Q: The target is a bacterial group 1 truncated hemoglobin, and the binder is an 87-residue minibinder. Nothing here has been measured at the bench: the structures, and every effect on binding, are a model's predictions.
Target sequence: MRKTFVLAAIAAFTLVGSAFAQDATPPGEKPVDPYTPSPANAGAAPLTDPAAFQAFHGKEGLTRIAGDLVDRSIADPRIKDIFATTDVPRLKRTLAEQFCYVLGGGCVYSGRDMAAVHKDMGVTNRDFNALVENLQWAMDKEGVPFAVQGKLLAKLAPMQRKVVER
Starting binder: NILRYFIIFLMFFFAKYPGLSEEERDKVLELFYELRKKLKKSSGGSGFSKDKLRKIFNEIVKKTDPEYIDFFKDMFDEFLEFIEEEE

Computed backbone of the complex, before any changes:
């Protein structure tokens, strides 16, 4: 006599582990290989005084600045080639997060570290200078005072050594 | 057109000297803010000359904490070299 106990095996299928879903891909972005998120991935420690963040018009202003920077740079004949395979929505989002974090705005930076992001891009000093010009244009458009623009640049500048290979 | 080089030079300078303190960085930003502001007033955004920029710098240095004068002079010489190499 054989008795089949199929019903007991079905009850084991109700265990759904959510540990497998590490990074849900945001709408409009491409999947990326897994990595460990960390505030240190933003590349600099945040300012402690919120005045600069407020002069940037908070997260909303920084989102516009990051968008304008990227849009201008992908249209810029000097540097557009470094963006040929770029996930543009992801770049805009992670730049806005980075700027917000380093200015002391309290955002969570969800991107990769700066060296990993730029490893295969082949960014030159000339490319970097063009990016800085475009960033200044975007900050000017938002009415950010020059000295306050400089506070963001002081946070970003040390990252140039990790980004530029020439 | 020279005014665009102010921000690019600041990026270069802060990258070259990553060991600067927050106070030193703020002093550099204040200097460049005053240089840019005075240059814009005197030229209306056109008609740049190295002599005009040097005259403005010398005015600012007269009011500068003596502790920072040599630092500012060395940095300003680098700035003038940067401008000349980019043009």
The first variant is R4Y/F14W, two mutations in the binder's helix 1. Is it predicted to retain less affinity for the target than the starting design?

A: Yes, it retains far less by prediction, so the starting design remains the current lead. There, the binder's F14 rests against the target's A154, while R4 only grazes the target's Q136. With both residues replaced by larger aromatics, the model no longer settles on a reliable placement, so there are no new contacts to read. Tryptophan's extra bulk may be too much beside a small alanine, but the two mutations came together and neither can be blamed alone.

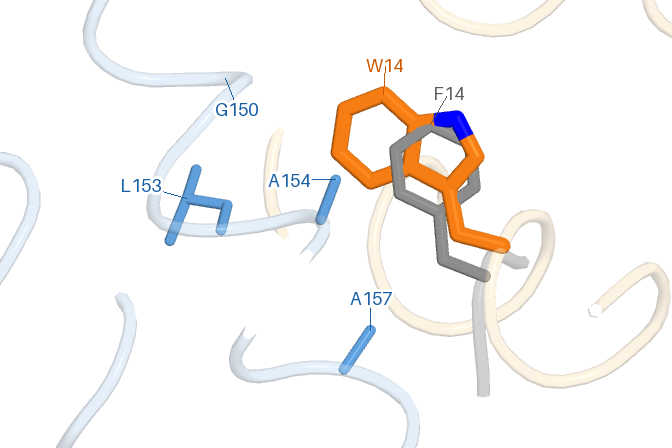
Close-up of F14W, with the old side chain in gray, the new one in orange, and the target's G150, L153, A154 and A157 in blue. Only one of the repeated predictions is pictured each time, with dashes for its possible hydrogen bonds; the text follows the consensus of the predictions, so the two can differ.

Q: Next is E22K/D26A, both in the binder's helix 2. Compare it with the current lead: which is predicted to bind the target more tightly?

A: The current lead, by a wide margin, and it stays in place. Its E22 forms a salt bridge with the target's K155, and its D26 forms one with the target's K151. The variant puts a positive lysine where the first acid was and an uncharged alanine where the second was, and the model finds no dependable pose for it. Loss of charge pairing, plus likely repulsion between K22 and the target's lysines, fits the result. How much each mutation contributes is unknown.

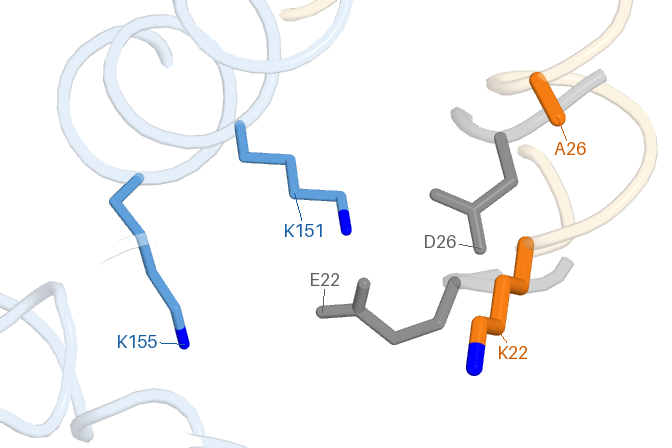
Close-up of E22K and D26A, with the target's K151 and K155.

Q: F14Y changes helix 1 of the binder by a single hydroxyl group. Does it reduce the predicted affinity for the target?

A: Yes, affinity is predicted to fall sharply, and the current lead is unchanged. F14 sits against the target's A154 in the lead, and the variant gives no trustworthy pose to show where Y14 would go. This mutation stands alone, so the loss belongs to it. A plausible reason is that the added polar group is unwelcome where phenylalanine meets a nonpolar alanine.

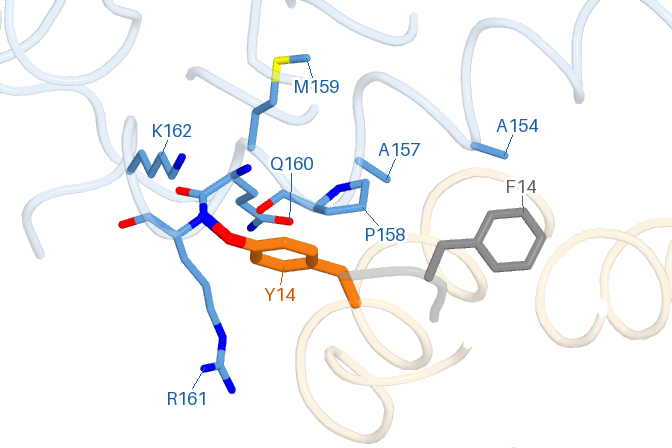
Close-up of F14Y, with the target's A154, A157, P158, M159, Q160, R161 and K162.

Q: What's the predicted verdict on R4K/I7L, both in the binder's helix 1?

A: Favourable: binding is predicted to improve, and both mutations carry forward into a new current lead. R4 only grazed the target's Q136, whereas K4 now forms a salt bridge with the target's E133. I7 already touched the target's Q136, F146 and L153; L7 keeps all three and adds Q149. Elsewhere, the binder's I8 gains the target's V132 and its F32 gains F146. The new charge pair and wider nonpolar contact probably both help, but the pair was never split, so the credit is shared.

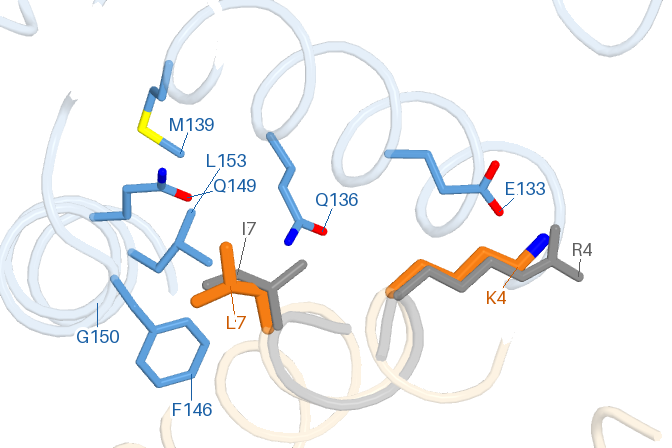
Close-up of R4K and I7L, with the target's E133, Q136, M139, F146, Q149, G150 and L153.

Q: L3F/L29Q pairs a mutation near the start of helix 1 with one in helix 2. Does this variant retain less predicted affinity than the current lead?

A: Yes, far less, so neither mutation is kept. In the lead, L3 makes only a glancing contact with the target's Q136, while L29 lies against the target's G150 and K151. The model has no confidence in any pose for the variant. Replacing a greasy leucine with polar glutamine at position 29 is a likely source of trouble, though this pair alone can't separate it from L3F.

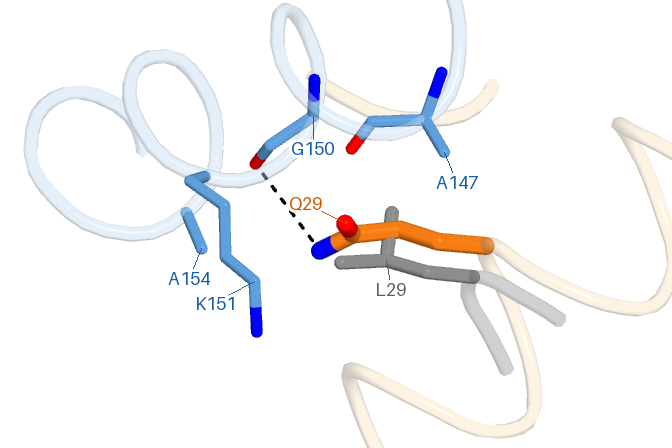
Close-up of L29Q, with the target's A147, G150, K151 and A154.

Q: Y33D swaps a large aromatic in the binder's helix 2 for a small acid. Compare it with the current lead: which is predicted to bind the target more tightly?

A: The Y33D variant, by a large margin, and it becomes the current lead. The contacts don't explain the size of that gain. Y33 touched the target's F146, and so does D33. The salt bridge between the binder's K4 and the target's E133 even disappears from the model. What can be said is that a large aromatic isn't needed here, and that a short acidic side chain is well tolerated beside F146.

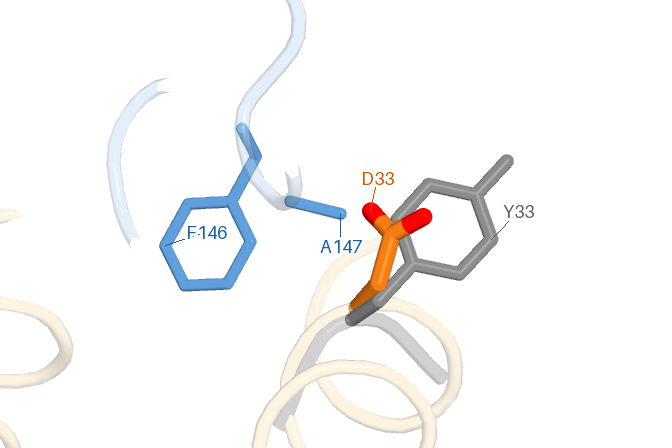
Close-up of Y33D, with the target's F146 and A147.

Q: L3E puts a charge near the start of the binder's helix 1. Does it reduce the predicted affinity for the target?

A: No, predicted affinity holds about steady, and the current lead keeps L3. Both L3 and E3 come only marginally close to the target's Q136. A side chain with so little contact has little to lose, which would explain why even a change from nonpolar to charged goes almost unnoticed.

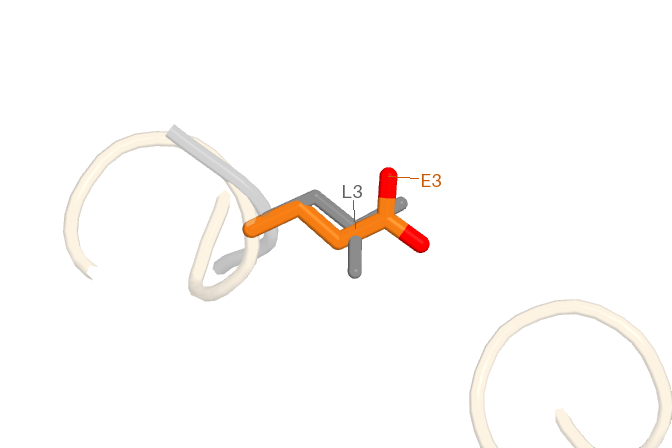
Close-up of L3E, where no target residue is close enough to be drawn.

Q: What's the predicted verdict on M11Y/F48P, one mutation in helix 1 and one in a loop of the binder?

A: Favourable: predicted binding improves, and both mutations enter the new current lead. M11 lay against the target's F128, V132, L153, L156 and A157. Y11 keeps four of those, giving up L156 and picking up Q160. An aromatic ring with one polar group suits such a mixed surroundings, by inference. Position 48 has no steady contact with the target before or after. Other binder residues gain contacts too: F12 with the target's F128, P18 with P158, and E86 through a hydrogen bond to N129. Since the mutations were made together, F48P can't be ruled out as a contributor.

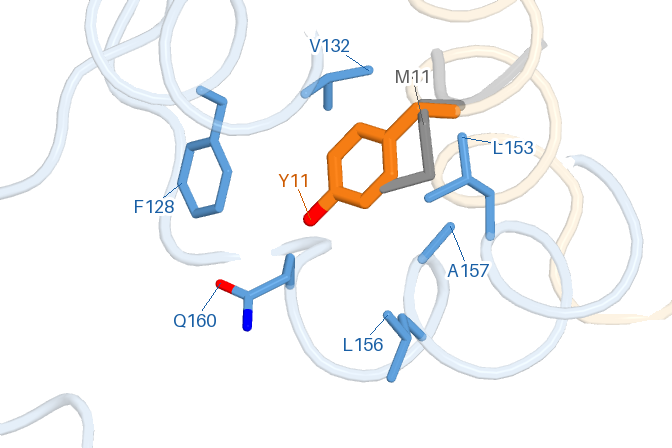
Close-up of M11Y, with the target's F128, V132, L153, L156, A157 and Q160.

Q: E86M lies in the binder's helix 4, near its end. Does the variant retain less predicted affinity than the current lead?

A: No, it retains about the same, and the lead keeps E86. The hydrogen bond from E86 to the target's N129 is gone, with M86 only skimming that residue, and the binder's I8 also loses its contact with N129. If predicted affinity hardly moves without that hydrogen bond, the bond is probably contributing little.

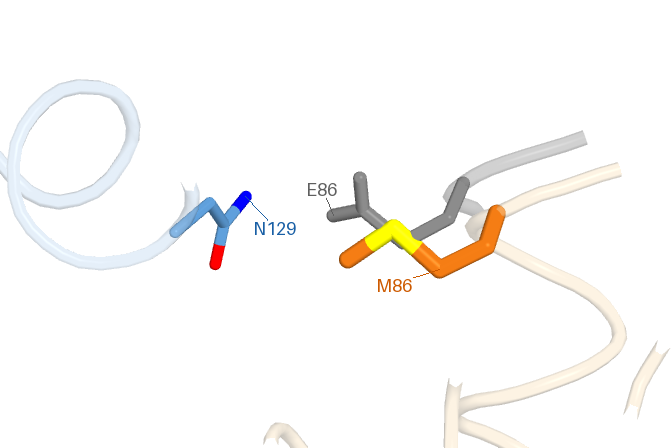
Close-up of E86M, with the target's N129.

Q: L10F/D33A joins a mutation in the binder's helix 1 to one in helix 2. Which is predicted to bind the target more tightly, this variant or the current lead?

A: The current lead, by a large margin, so L10 and D33 stay. On paper F10 does well, holding the target's F146 as L10 did and adding G150. A33, however, leaves F146 for the target's A147, and the binder's F12 and F32 lose their contacts with the target's F128 and F146. One reading is that the larger ring at position 10 disturbs its neighbours, but D33A is just as possible a cause.

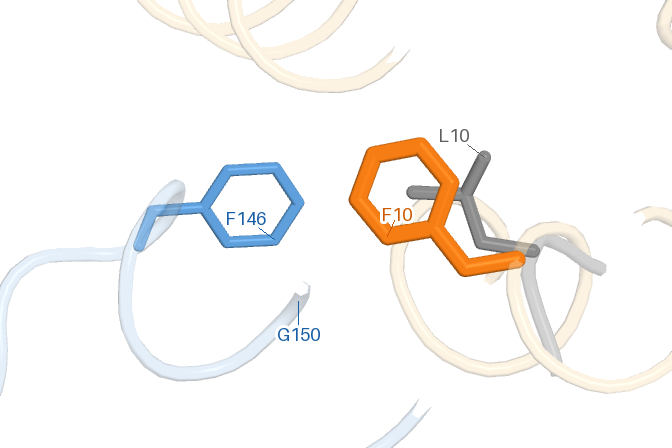
Close-up of L10F, with the target's F146 and G150.

Q: D33N keeps the size of the side chain in helix 2 but removes its charge. Does it reduce the predicted affinity for the target?

A: No, affinity is predicted to stay about where it is, and D33 remains in the current lead. N33 still touches the target's F146 and also reaches A147, while the binder's F12 gains the target's N129. Those additions bring no visible benefit. The negative charge itself seems not to matter much here, since a neutral side chain of similar size and polarity does equally well.

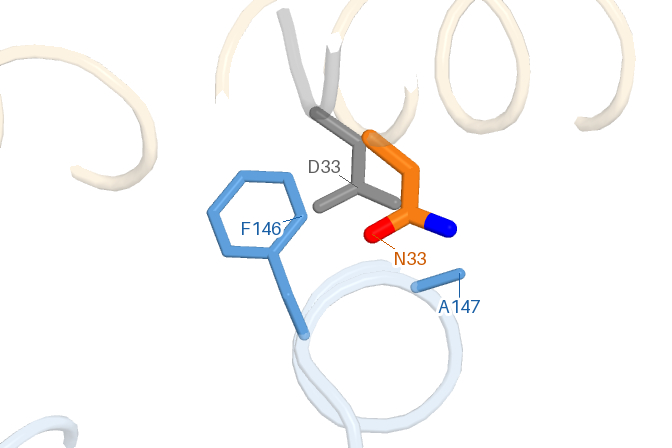
Close-up of D33N, with the target's F146 and A147.

Q: What's the predicted verdict on L29D, in the binder's helix 2?

A: Unfavourable, with much weaker predicted binding; the current lead keeps L29. That leucine lies against the target's G150 and K151, and with aspartate the model can't place the binder confidently. An acid near a lysine might sound attractive, but any such attraction evidently doesn't make up for the lost nonpolar side chain. This mutation is alone, so it shows that position 29 is sensitive, which makes L29Q a stronger suspect in the earlier pair.

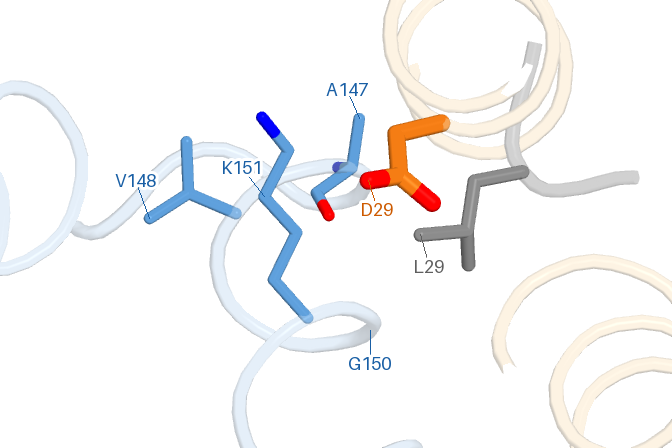
Close-up of L29D, the variant laid onto the earlier design's pose, with the target's A147, V148, G150 and K151.

Q: P18A/E86S trims a loop residue and a helix 4 residue of the binder. Does the variant retain less predicted affinity than the current lead?

A: No, it retains about the same, and neither mutation is adopted. A18 still touches the target's P158, as P18 did. S86 loses the hydrogen bond to the target's N129 and has no steady contact in its place. This agrees with E86M: position 86 seems to be at the margin of the interface, where losing a polar contact costs little.

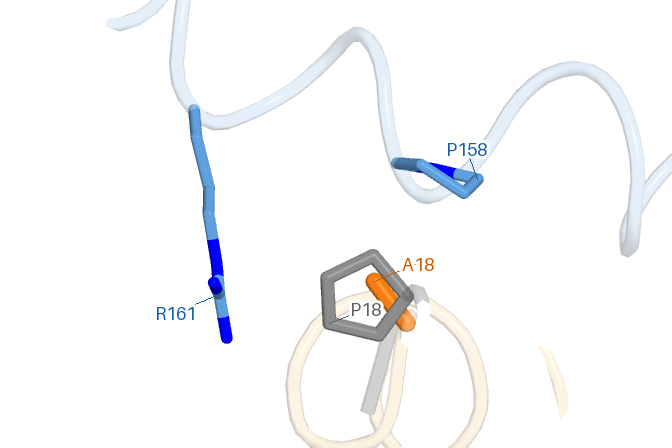
Close-up of P18A, with the target's P158 and R161.

Q: R25I replaces a positive side chain in the binder's helix 2 with a nonpolar one. Compare it with the current lead: which is predicted to bind the target more tightly?

A: Neither; they look about equivalent, and R25 stays in the lead. R25 sits near the target's K155, a pairing of like charges that should be mildly unfavourable. I25 removes it and rests on the target's A154 instead. Both changes sound helpful, yet no gain is predicted, and the contacts don't say why.

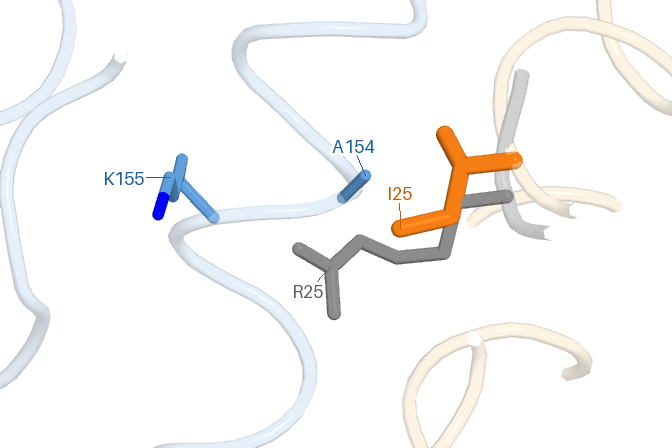
Close-up of R25I, with the target's A154 and K155.

Q: F14Y returns, this time in the current lead, with K4, L7, Y11, D33 and P48 in place. Does it reduce the predicted affinity for the target?

A: Yes, affinity is predicted to drop, though less drastically than in the starting design, and the lead keeps F14. Now there is a usable pose, and Y14 still touches the target's A154. The binder's L29 gains A147, while P18 loses P158 and R25 moves away from K155. The contact at position 14 survives but binding is still predicted to suffer, consistent with a polar group being a poor fit there.

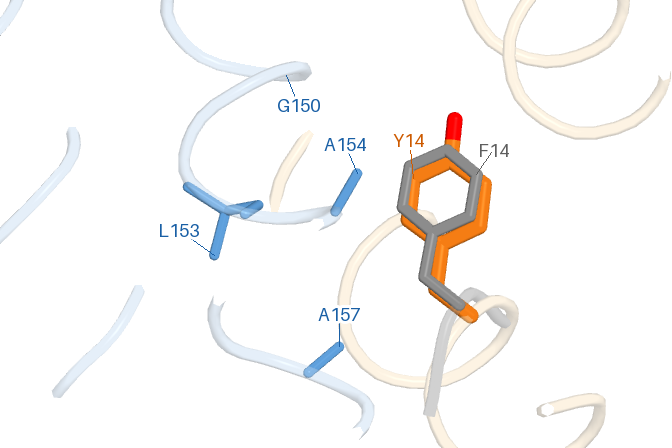
Close-up of F14Y in the later lead, with the target's G150, L153, A154 and A157.

Q: What's the predicted verdict on L10A/D33M, in the binder's helices 1 and 2?

A: Unfavourable, with weaker predicted binding, so both mutations are dropped. L10 touches the target's F146, but A10 is too small to keep any steady contact. M33 still touches F146. The binder's K4 regains its salt bridge with the target's E133 and Y11 gains L156, while P18 loses P158. Those gains don't rescue the variant. The lost nonpolar contact at position 10 is a reasonable explanation, but D33M may share the blame.

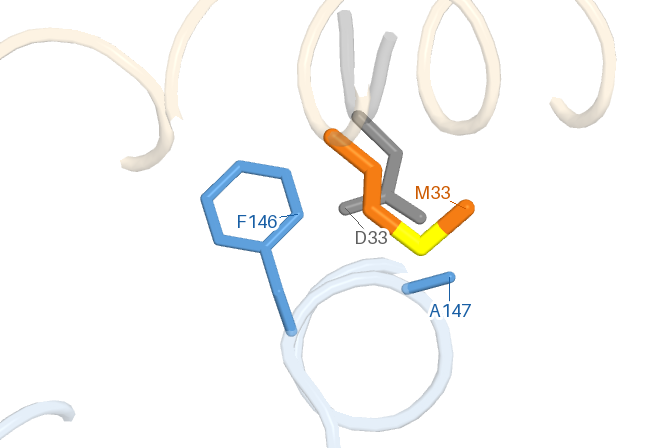
Close-up of D33M, with the target's F146 and A147.

Q: F32P places a proline within the binder's helix 2. Does the variant retain less predicted affinity than the current lead?

A: Yes, far less, and F32 stays. In the lead, F32 lies against the target's F146; with proline, no credible pose emerges. Proline tends to disrupt helices, and it also removes the aromatic ring. Either could account for the loss.

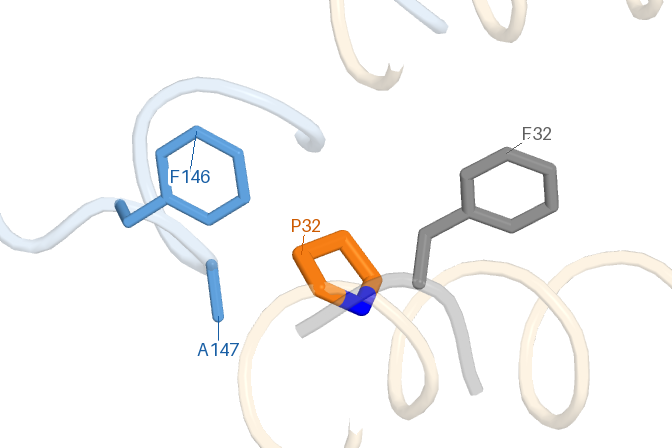
Close-up of F32P, with the target's F146 and A147.

Q: R25M/E85Q changes one residue in the binder's helix 2 and one in helix 4. Which is predicted to bind the target more tightly, this variant or the current lead?

A: Neither; predicted binding is about the same, and the lead is unchanged. M25 touches the target's A154, just as I25 did, and it too leaves the neighbourhood of K155. Position 85 has no steady contact with the target either way. Position 25 again appears tolerant of a nonpolar side chain without rewarding it.

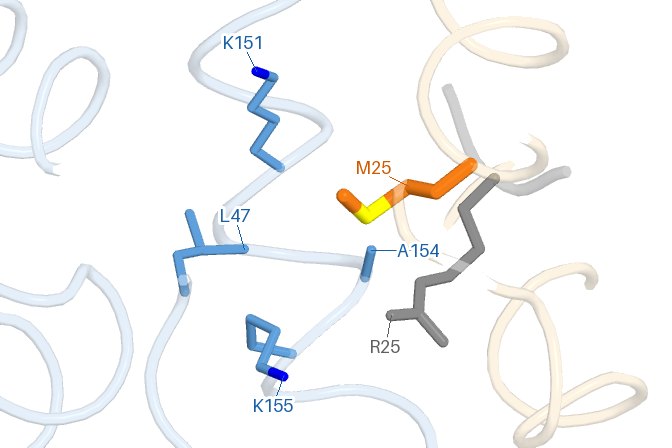
Close-up of R25M, with the target's L47, K151, A154 and K155.

Q: Which design finishes as the overall best?

A: The one that carries R4K/I7L, Y33D and M11Y/F48P. It is predicted to bind far better than the starting design, and the model is confident in its interface.
Best design: NILKYFLIFLYFFFAKYPGLSEEERDKVLELFDELRKKLKKSSGGSGPSKDKLRKIFNEIVKKTDPEYIDFFKDMFDEFLEFIEEEE

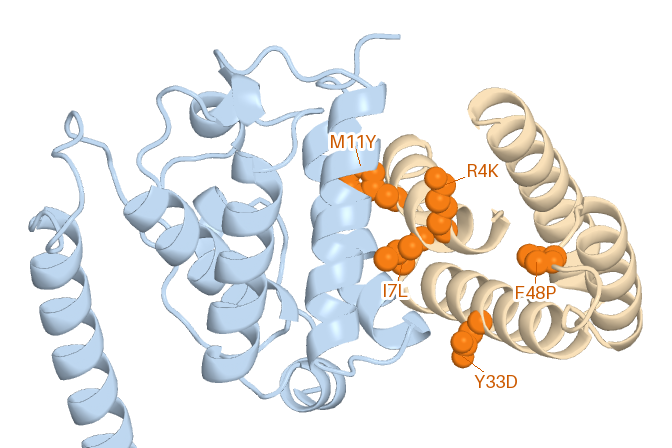
The whole final complex, with the target in pale blue, the binder in pale orange, and the side chains that differ from the start as orange spheres.

Q: What does this target want from a binder, then?

A: The predictions favor a nonpolar face on helix 1, supported by helix 2. The target's F146 is the hub, touched by the binder's F6, L7, L10, F32, D33 and R36. Position 14 wants phenylalanine: tyrosine is predicted to weaken binding in both designs where it was tried, and tryptophan fails in a pair. Position 29 wants leucine, because aspartate alone is predicted to be very costly. Position 32 should keep its phenylalanine and avoid proline.

At position 11, tyrosine looks good against the target's mix of nonpolar residues and Q160, and K4 with L7 looks better than the original pair, though none of these mutations was tested alone. Leucine is the safest choice at position 10, since phenylalanine and alanine both appear in losing variants, each alongside a change at 33. At position 33, a small polar residue, aspartate or asparagine, is favored over tyrosine; alanine and methionine remain uncertain for the same reason.

Acids at 22 and 26 suit the target's K155 and K151, and removing both together is predicted to be very damaging. Positions 3, 25 and 86 tolerate change, and 18 probably does too, so they offer freedom more than affinity. The main things to avoid are polar groups where the binder needs a nonpolar side chain, and the loss of acids facing the target's lysines. A new contact is also no guarantee: several variants gain one and are still predicted to bind no better, or worse.